# Reading the interface of a minibinder against a flavodoxin-like protein

The starting design is an 81-residue minibinder that rests two helices and their connecting loop against its target, a flavodoxin-like fold domain-containing protein from Alphaproteobacteria.

Target sequence: MRALVVTAHPLEESFNCALRRTIVQTLNDAGHEVDVCDLYAENFQPVLDAGMRSRYFDPAVNRTGVEHYVERLFAAEALILCFPVWCFGPPAILKGFMDRVLIPGVSFALGDDGRMHPNLRHIRHLVGVTTYGRSRLDAWYIGDPPRRIITRYLRWFMAKDVRVRYLPLYNLHRSDALHEARDHAPFLQRVSSEMRKLG

Starting design: SNMTKEDVEKAIKRFRKGFKEYAKEFLGSEGDDSEDLKELIEELAVLMNALGKKFGLQGEVKDLLDSLNETLEEYKRKKAQ

In silico complex, binder last:
Amino acid sequence: MRALVVTAHPLEESFNCALRRTIVQTLNDAGHEVDVCDLYAENFQPVLDAGMRSRYFDPAVNRTGVEHYVERLFAAEALILCFPVWCFGPPAILKGFMDRVLIPGVSFALGDDGRMHPNLRHIRHLVGVTTYGRSRLDAWYIGDPPRRIITRYLRWFMAKDVRVRYLPLYNLHRSDALHEARDHAPFLQRVSSEMRKLG
Amino acid sequence: SNMTKEDVEKAIKRFRKGFKEYAKEFLGSEGDDSEDLKELIEELAVLMNALGKKFGLQGEVKDLLDSLNETLEEYKRKKAQ
């Protein structure tokens, strides 16, 4: 199948980019077509400015400047988001991707009754691969917003029977001696295993 | 933070309800999240046992943790169906 991998980390040497490389390699080895959307490498401009907002509700003109991202979403049967959790949310550049690309006529359609209808029904697999500096308990205490963006918000746009996976790694950047010696290979193996199941 | 005994009692109620809701959310996704739920119970146990000892709520904390483990076992049974 065709998979869109959206990734959002500015440092090539980061563990998040190692996750991206594992995801892409595993999907390629399984015979999938992989479209990599590295937002930092593509210099994605995240701000929904006044002109864009004024056109927001008009699907005839609201895609200006993001047409090729929209085409990549429409071509994908699987959407994989791979990102660090910063301030208990996606990085600003990825949030900007959502603000500028997940718009009327793309992710949803407005009906004559004023109701929203999902418009990415061709996407049958949704995956979030995330890393947290904070603990699992901290994330759960505050409601784990990045998880819910994937498992509730983005899910709603997609196939009714979409297969959703959320693959978090907590405590990535703790600096005590135990966490600095931590082997993250088991998480890479779990991510690789789940990517093999896509299809 | 500077928790009171009443804060801990409220936290026990919130965690019992919130964990049940959290486990229900996992039934709607692919894979078996039993280990994630177990790790959450273990992390919460460390915190709550310390607070229970500090405020004389060891019995209430034990009841909480037993309830969380029962919820985990219910999740495992439903996931296996």

Binder residues R14, F15, Y22, L40 and L44 cover a hydrophobic patch made of the target's L137, W140 and Y141. Nearby, acidic binder side chains pair with target arginines, while the loop hydrogen bonds to a target strand through the backbone of binder E30. All structures and changes in binding here are computed predictions, not measurements.

## Helix 2 and the connecting loop

The first mutant tries E to L at position 39, and predicted binding to the target rises. In helix 2, binder E39 lies against target R136 and forms a salt bridge with it. Leucine keeps the packing, while binder E43 picks up both packing and a salt bridge with R136. Elsewhere, binder D36 stops packing against that arginine, and binder Y22 gains a hydrogen bond to target D144. Plausibly, leucine suits the arginine's hydrocarbon stem while a neighbour handles the charge. This mutant becomes the running best.

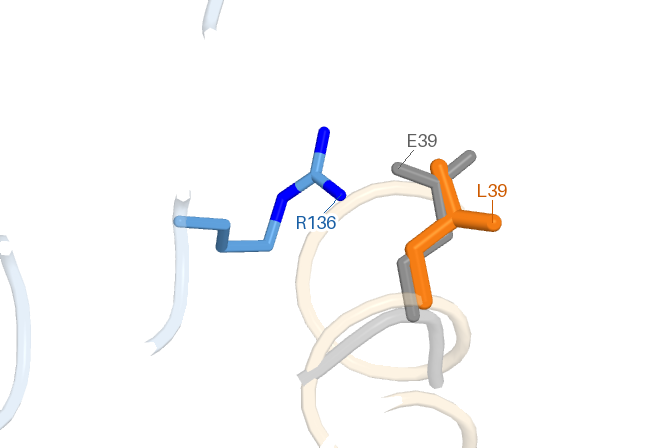
E to L at position 39 beside target R136, with the old side chain gray, the new one orange and the target blue. Each close-up shows one of several predicted models, with close polar atoms joined by dashes; the text counts only contacts that most of the models share.

Relative to the running best, G to Q at position 31 is predicted to be highly beneficial for binding. The loop glycine has no lasting contact, whereas glutamine lies along target R165, Y166 and L167 and hydrogen bonds to the Y166 backbone. Target R190 also trades a salt bridge with binder D36 for a hydrogen bond with the binder's D32 backbone. The amide probably helps fasten the loop to the strand, and Q31 is carried forward.

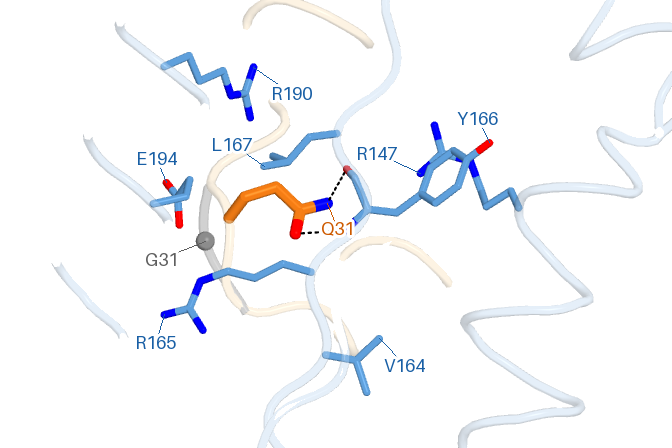
G to Q at position 31, with target R165, Y166, L167 and their neighbours.

The binder bearing Q to W at position 31 falls far short of the running best in predicted binding. It cannot be placed reliably on the target, so its contacts are unknown. Losing glutamine's hydrogen bond and having to accommodate a bulky ring are both possible causes. Q31 stays.

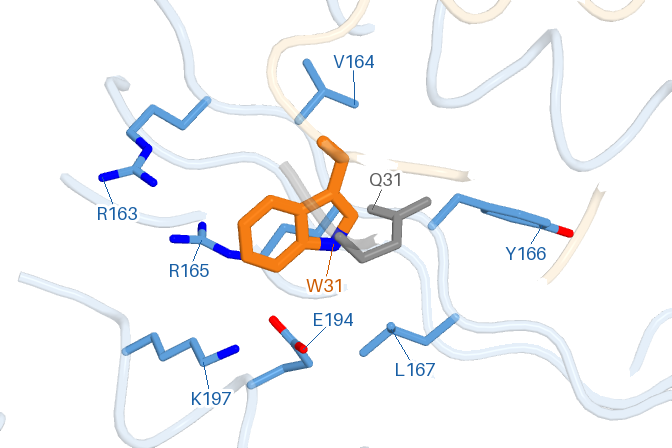
Q to W at position 31, with the target strand from R163 to L167.

## Around the hydrophobic patch

The mutant with R to I at position 14 shows a computed loss in affinity. In helix 1, binder R14 rests against target Y141 and hydrogen bonds to it, including to its backbone. Isoleucine makes no stable contact, presumably because it has neither the reach nor the side-chain donors. R14 is retained.

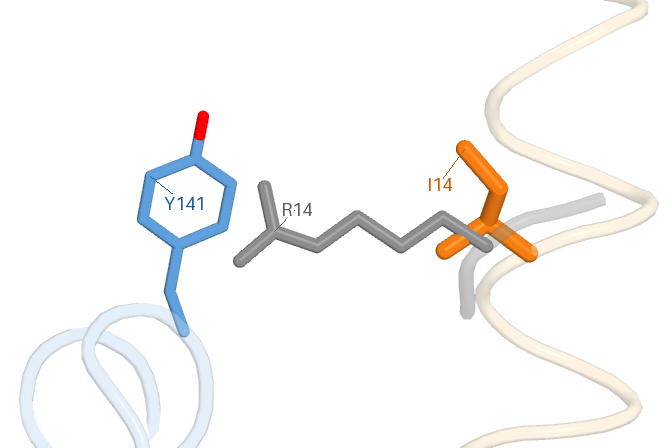
R to I at position 14, beside target Y141.

If we introduce A to E at position 11 and S to L at position 29, we see tighter predicted binding. Binder E11 reaches target Y141, which alanine does not. In the loop, L29 settles against target T151 and V164, which serine only grazes, although binder Q31 loses its packing with target R165. Both larger side chains add contact, so the credit cannot be assigned to either. Both join the running best.

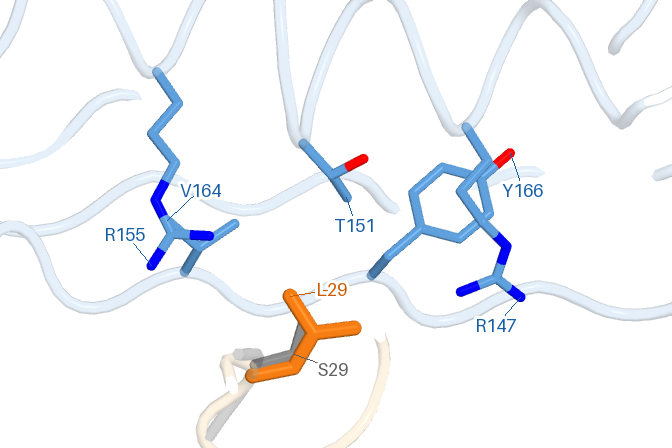
S to L at position 29, with target T151, V164 and surrounding residues.

The next mutant tries L to M at position 47, and modelled binding holds steady. The flexible methionine on helix 2 packs against target L137, where leucine makes only glancing contact. That extra contact brings no evident benefit, so L47 stays.

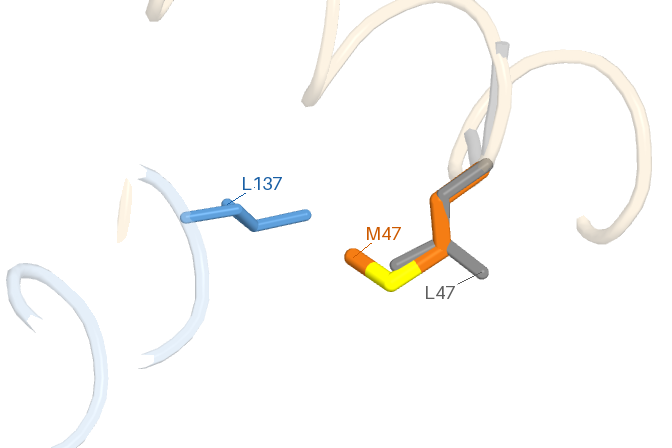
L to M at position 47, beside target L137.

The mutation F to I at position 15 is predicted to be neutral for binding. Binder F15 sits against target W140 and Y141, while the smaller isoleucine just brushes them. Binder R14 loses its hydrogen bond to the Y141 backbone, and binder L40 and L44 lose packing with target L137 and W140, respectively. New contacts with Y141, a hydrogen bond from binder E11 and packing from L47, may compensate. The running best keeps F15.

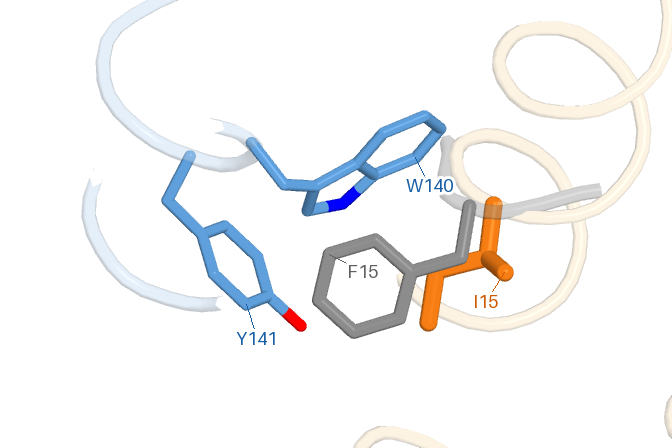
F to I at position 15, with target W140 and Y141.

## The end of helix 1 and the strand edge

The binder bearing E to Y at position 25 is predicted to underperform the running best. Binder E25 forms salt bridges with target R148 and R152. Tyrosine instead leans on target R147 and T151 and hydrogen bonds to T151, while binder Q31 gains contact with target E194. The ring may fit this polar site awkwardly despite its new contacts, and it is not kept.

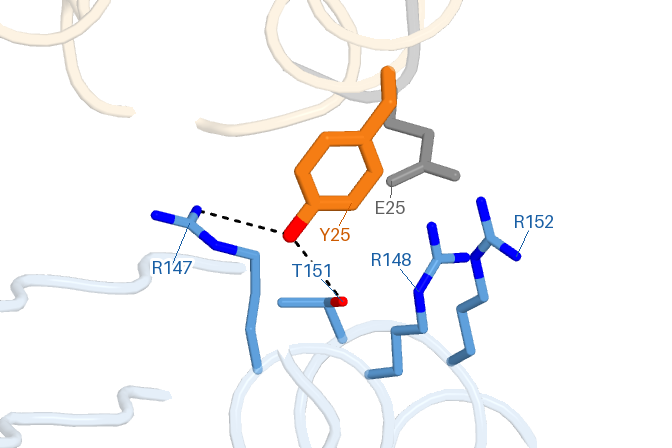
E to Y at position 25, among target R147, R148, T151 and R152.

The mutant combining E to D at position 25 with G to N at position 28 shows essentially no change in computed affinity. The shorter aspartate still pairs with target R148 and R152. Binder residue 28 hydrogen bonds to target R155 through its backbone, which asparagine can do just as glycine does. Neither mutation is adopted.

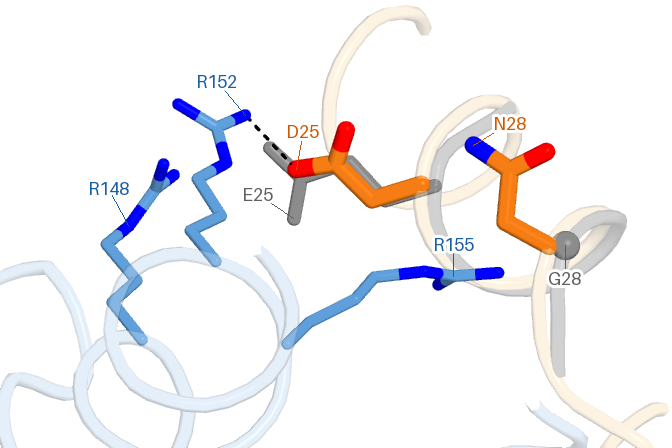
E to D at position 25 and G to N at position 28, with target R148, R152 and R155.

If we introduce E to S at position 25, predicted binding stays about level. Serine gives up both salt bridges and finds no steady partner. Those bridges therefore seem to add little overall, as is common when charged groups can interact with water instead. It also suggests that lost charge alone does not explain the tyrosine result. E25 remains.

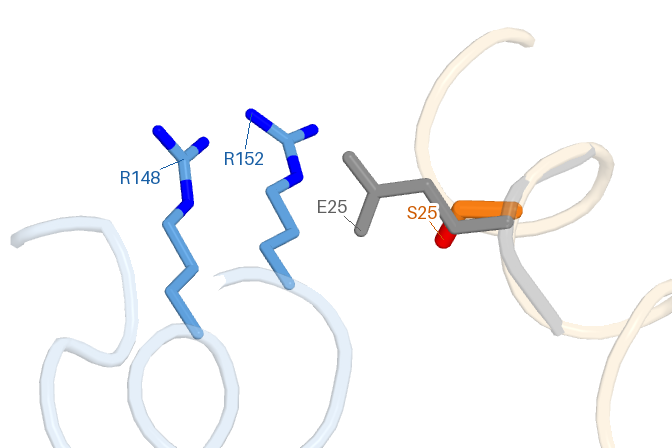
E to S at position 25, with target R148 and R152.

Trying E to H at position 30 leaves modelled binding about the same. Histidine loses the salt bridge to target R163 and the packing with V164, but still lies against R163 and R165 and keeps the backbone pairing with V164. It adds a backbone hydrogen bond to R165, while binder Q31 loses contact with target L167. The backbone pairing may matter more here than the charge. E30 is kept.

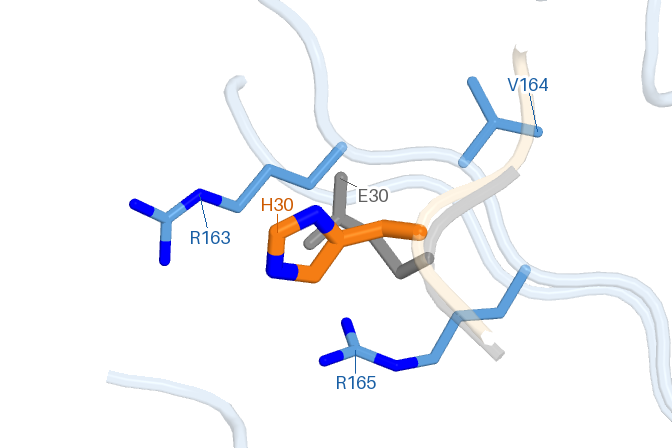
E to H at position 30, along target R163, V164 and R165.

## Across both helices and the loop

Together, F to Q at position 15 and E to Y at position 43 are predicted to be strongly detrimental to binding. Binder Q15 only skims target W140 and leaves Y141. Binder Y43 still rests on target R136, but lacks glutamate's salt bridge to it and the hydrogen bond to the L137 backbone. Binder R14 also loses its bond to the Y141 backbone, and binder L39 and L40 come away from R136 and L137, respectively.

Isoleucine is tolerated at position 15, so losing the ring is unlikely to be the whole story. A polar group at the hydrophobic patch, the loss of E43, or both could be responsible. Neither mutation is kept.

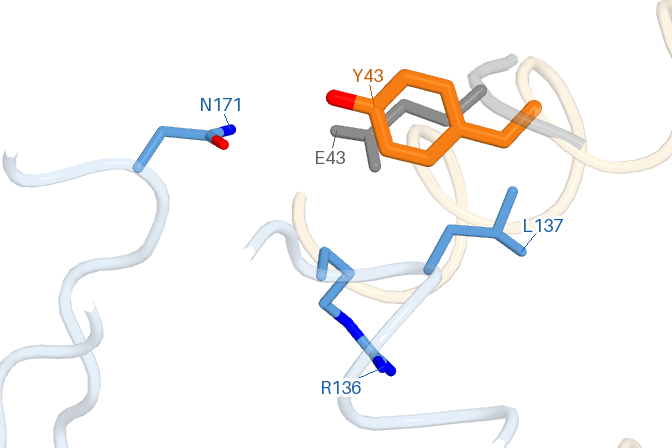
E to Y at position 43, with target R136, L137 and N171.

The binder bearing F to W at position 26 and L to M at position 29 trails the running best in predicted binding. Tryptophan lies against target R147 as phenylalanine does, and methionine keeps leucine's contacts with target T151 and V164 while adding R165. The contacts do not explain the drop, and the pair is set aside.

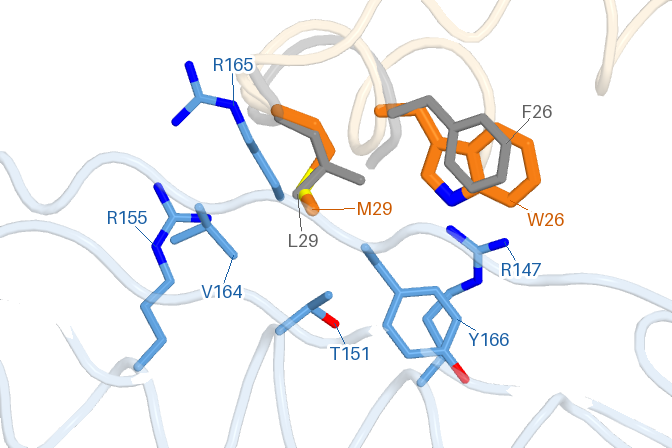
F to W at position 26 and L to M at position 29, with target residues including R147, T151, V164 and R165.

The mutant with F to L at position 26 and D to E at position 36 shows a computed gain in affinity. Binder L26 hardly reaches target R147, but binder Y22 now packs against that arginine. Binder E36 preserves the salt bridge to target R136, and binder Q31 and L47 gain packing with target E194 and L137, respectively. The interface may settle more snugly overall, though neither mutation is tested alone. Both enter the running best.

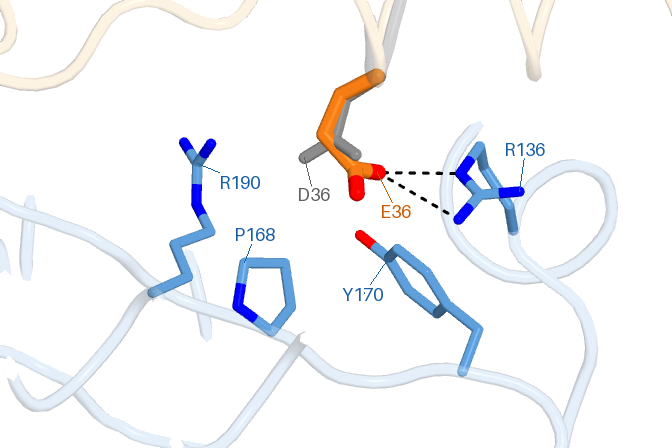
D to E at position 36, with target R136, P168, Y170 and R190.

If we introduce Q to M at position 31 and E to A at position 43, we see much looser predicted binding. No dependable placement emerges for this mutant. In the running best, binder Q31 and E43 hydrogen bond to the target backbone at Y166 and L137, respectively, and E43 also pairs with target R136. Methionine and alanine lack the groups that make those bonds, a plausible cause, although their effects cannot be separated. Both mutations are dropped.

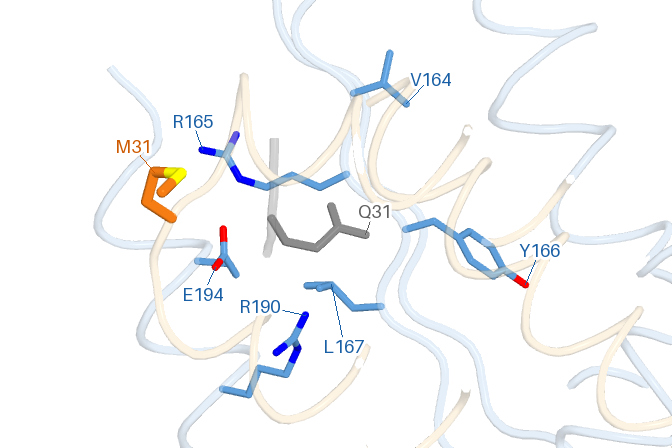
Q to M at position 31, laid onto the earlier design's pose, with target residues including R165, Y166, L167 and E194.

## What this target wants from a binder

The best design overall carries E11, L26, L29, Q31, E36 and L39, and is predicted to bind far better than the start, with a confidently modelled interface.

Final design: SNMTKEDVEKEIKRFRKGFKEYAKELLGLEQDDSEELKLLIEELAVLMNALGKKFGLQGEVKDLLDSLNETLEEYKRKKAQ

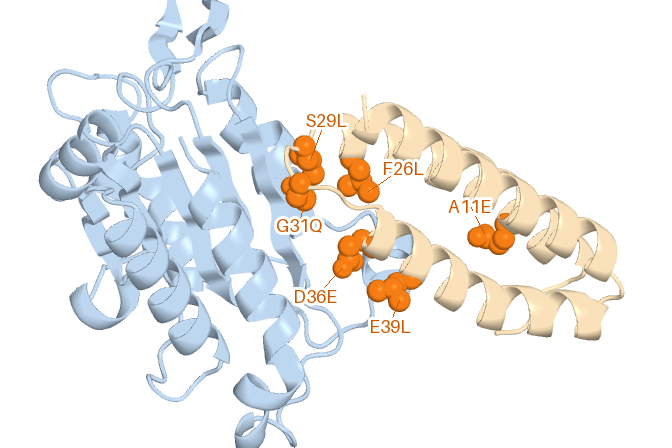
The final complex, with the target pale blue, the binder pale orange and side chains that differ from the start as orange spheres.

The predictions favor a loop fastened to the target strand, with backbone pairing from binder position 30 to target V164 and glutamine at 31 bonding to the Y166 backbone. At the target's L137, W140 and Y141, they favor hydrophobic cover from binder positions 15, 22, 40, 44 and 47, edged by a long hydrogen bond donor such as arginine at 14. Around target R136, they favor leucine at binder position 39 with acidic residues at 36 and 43. Leucines at 26 and 29 and glutamates at 11 and 36 are supported only as parts of paired mutations.

There appears to be latitude for isoleucine at 15, aspartate or serine at 25, histidine at 30 and methionine at 47. The predictions argue against tryptophan at 31, tyrosine at 25, isoleucine at 14, and tryptophan at 26 combined with methionine at 29. They also strongly disfavor both pairs that remove E43, one of which removes Q31 as well, so preserving side chains that hydrogen bond to the target's backbone looks like the safest course.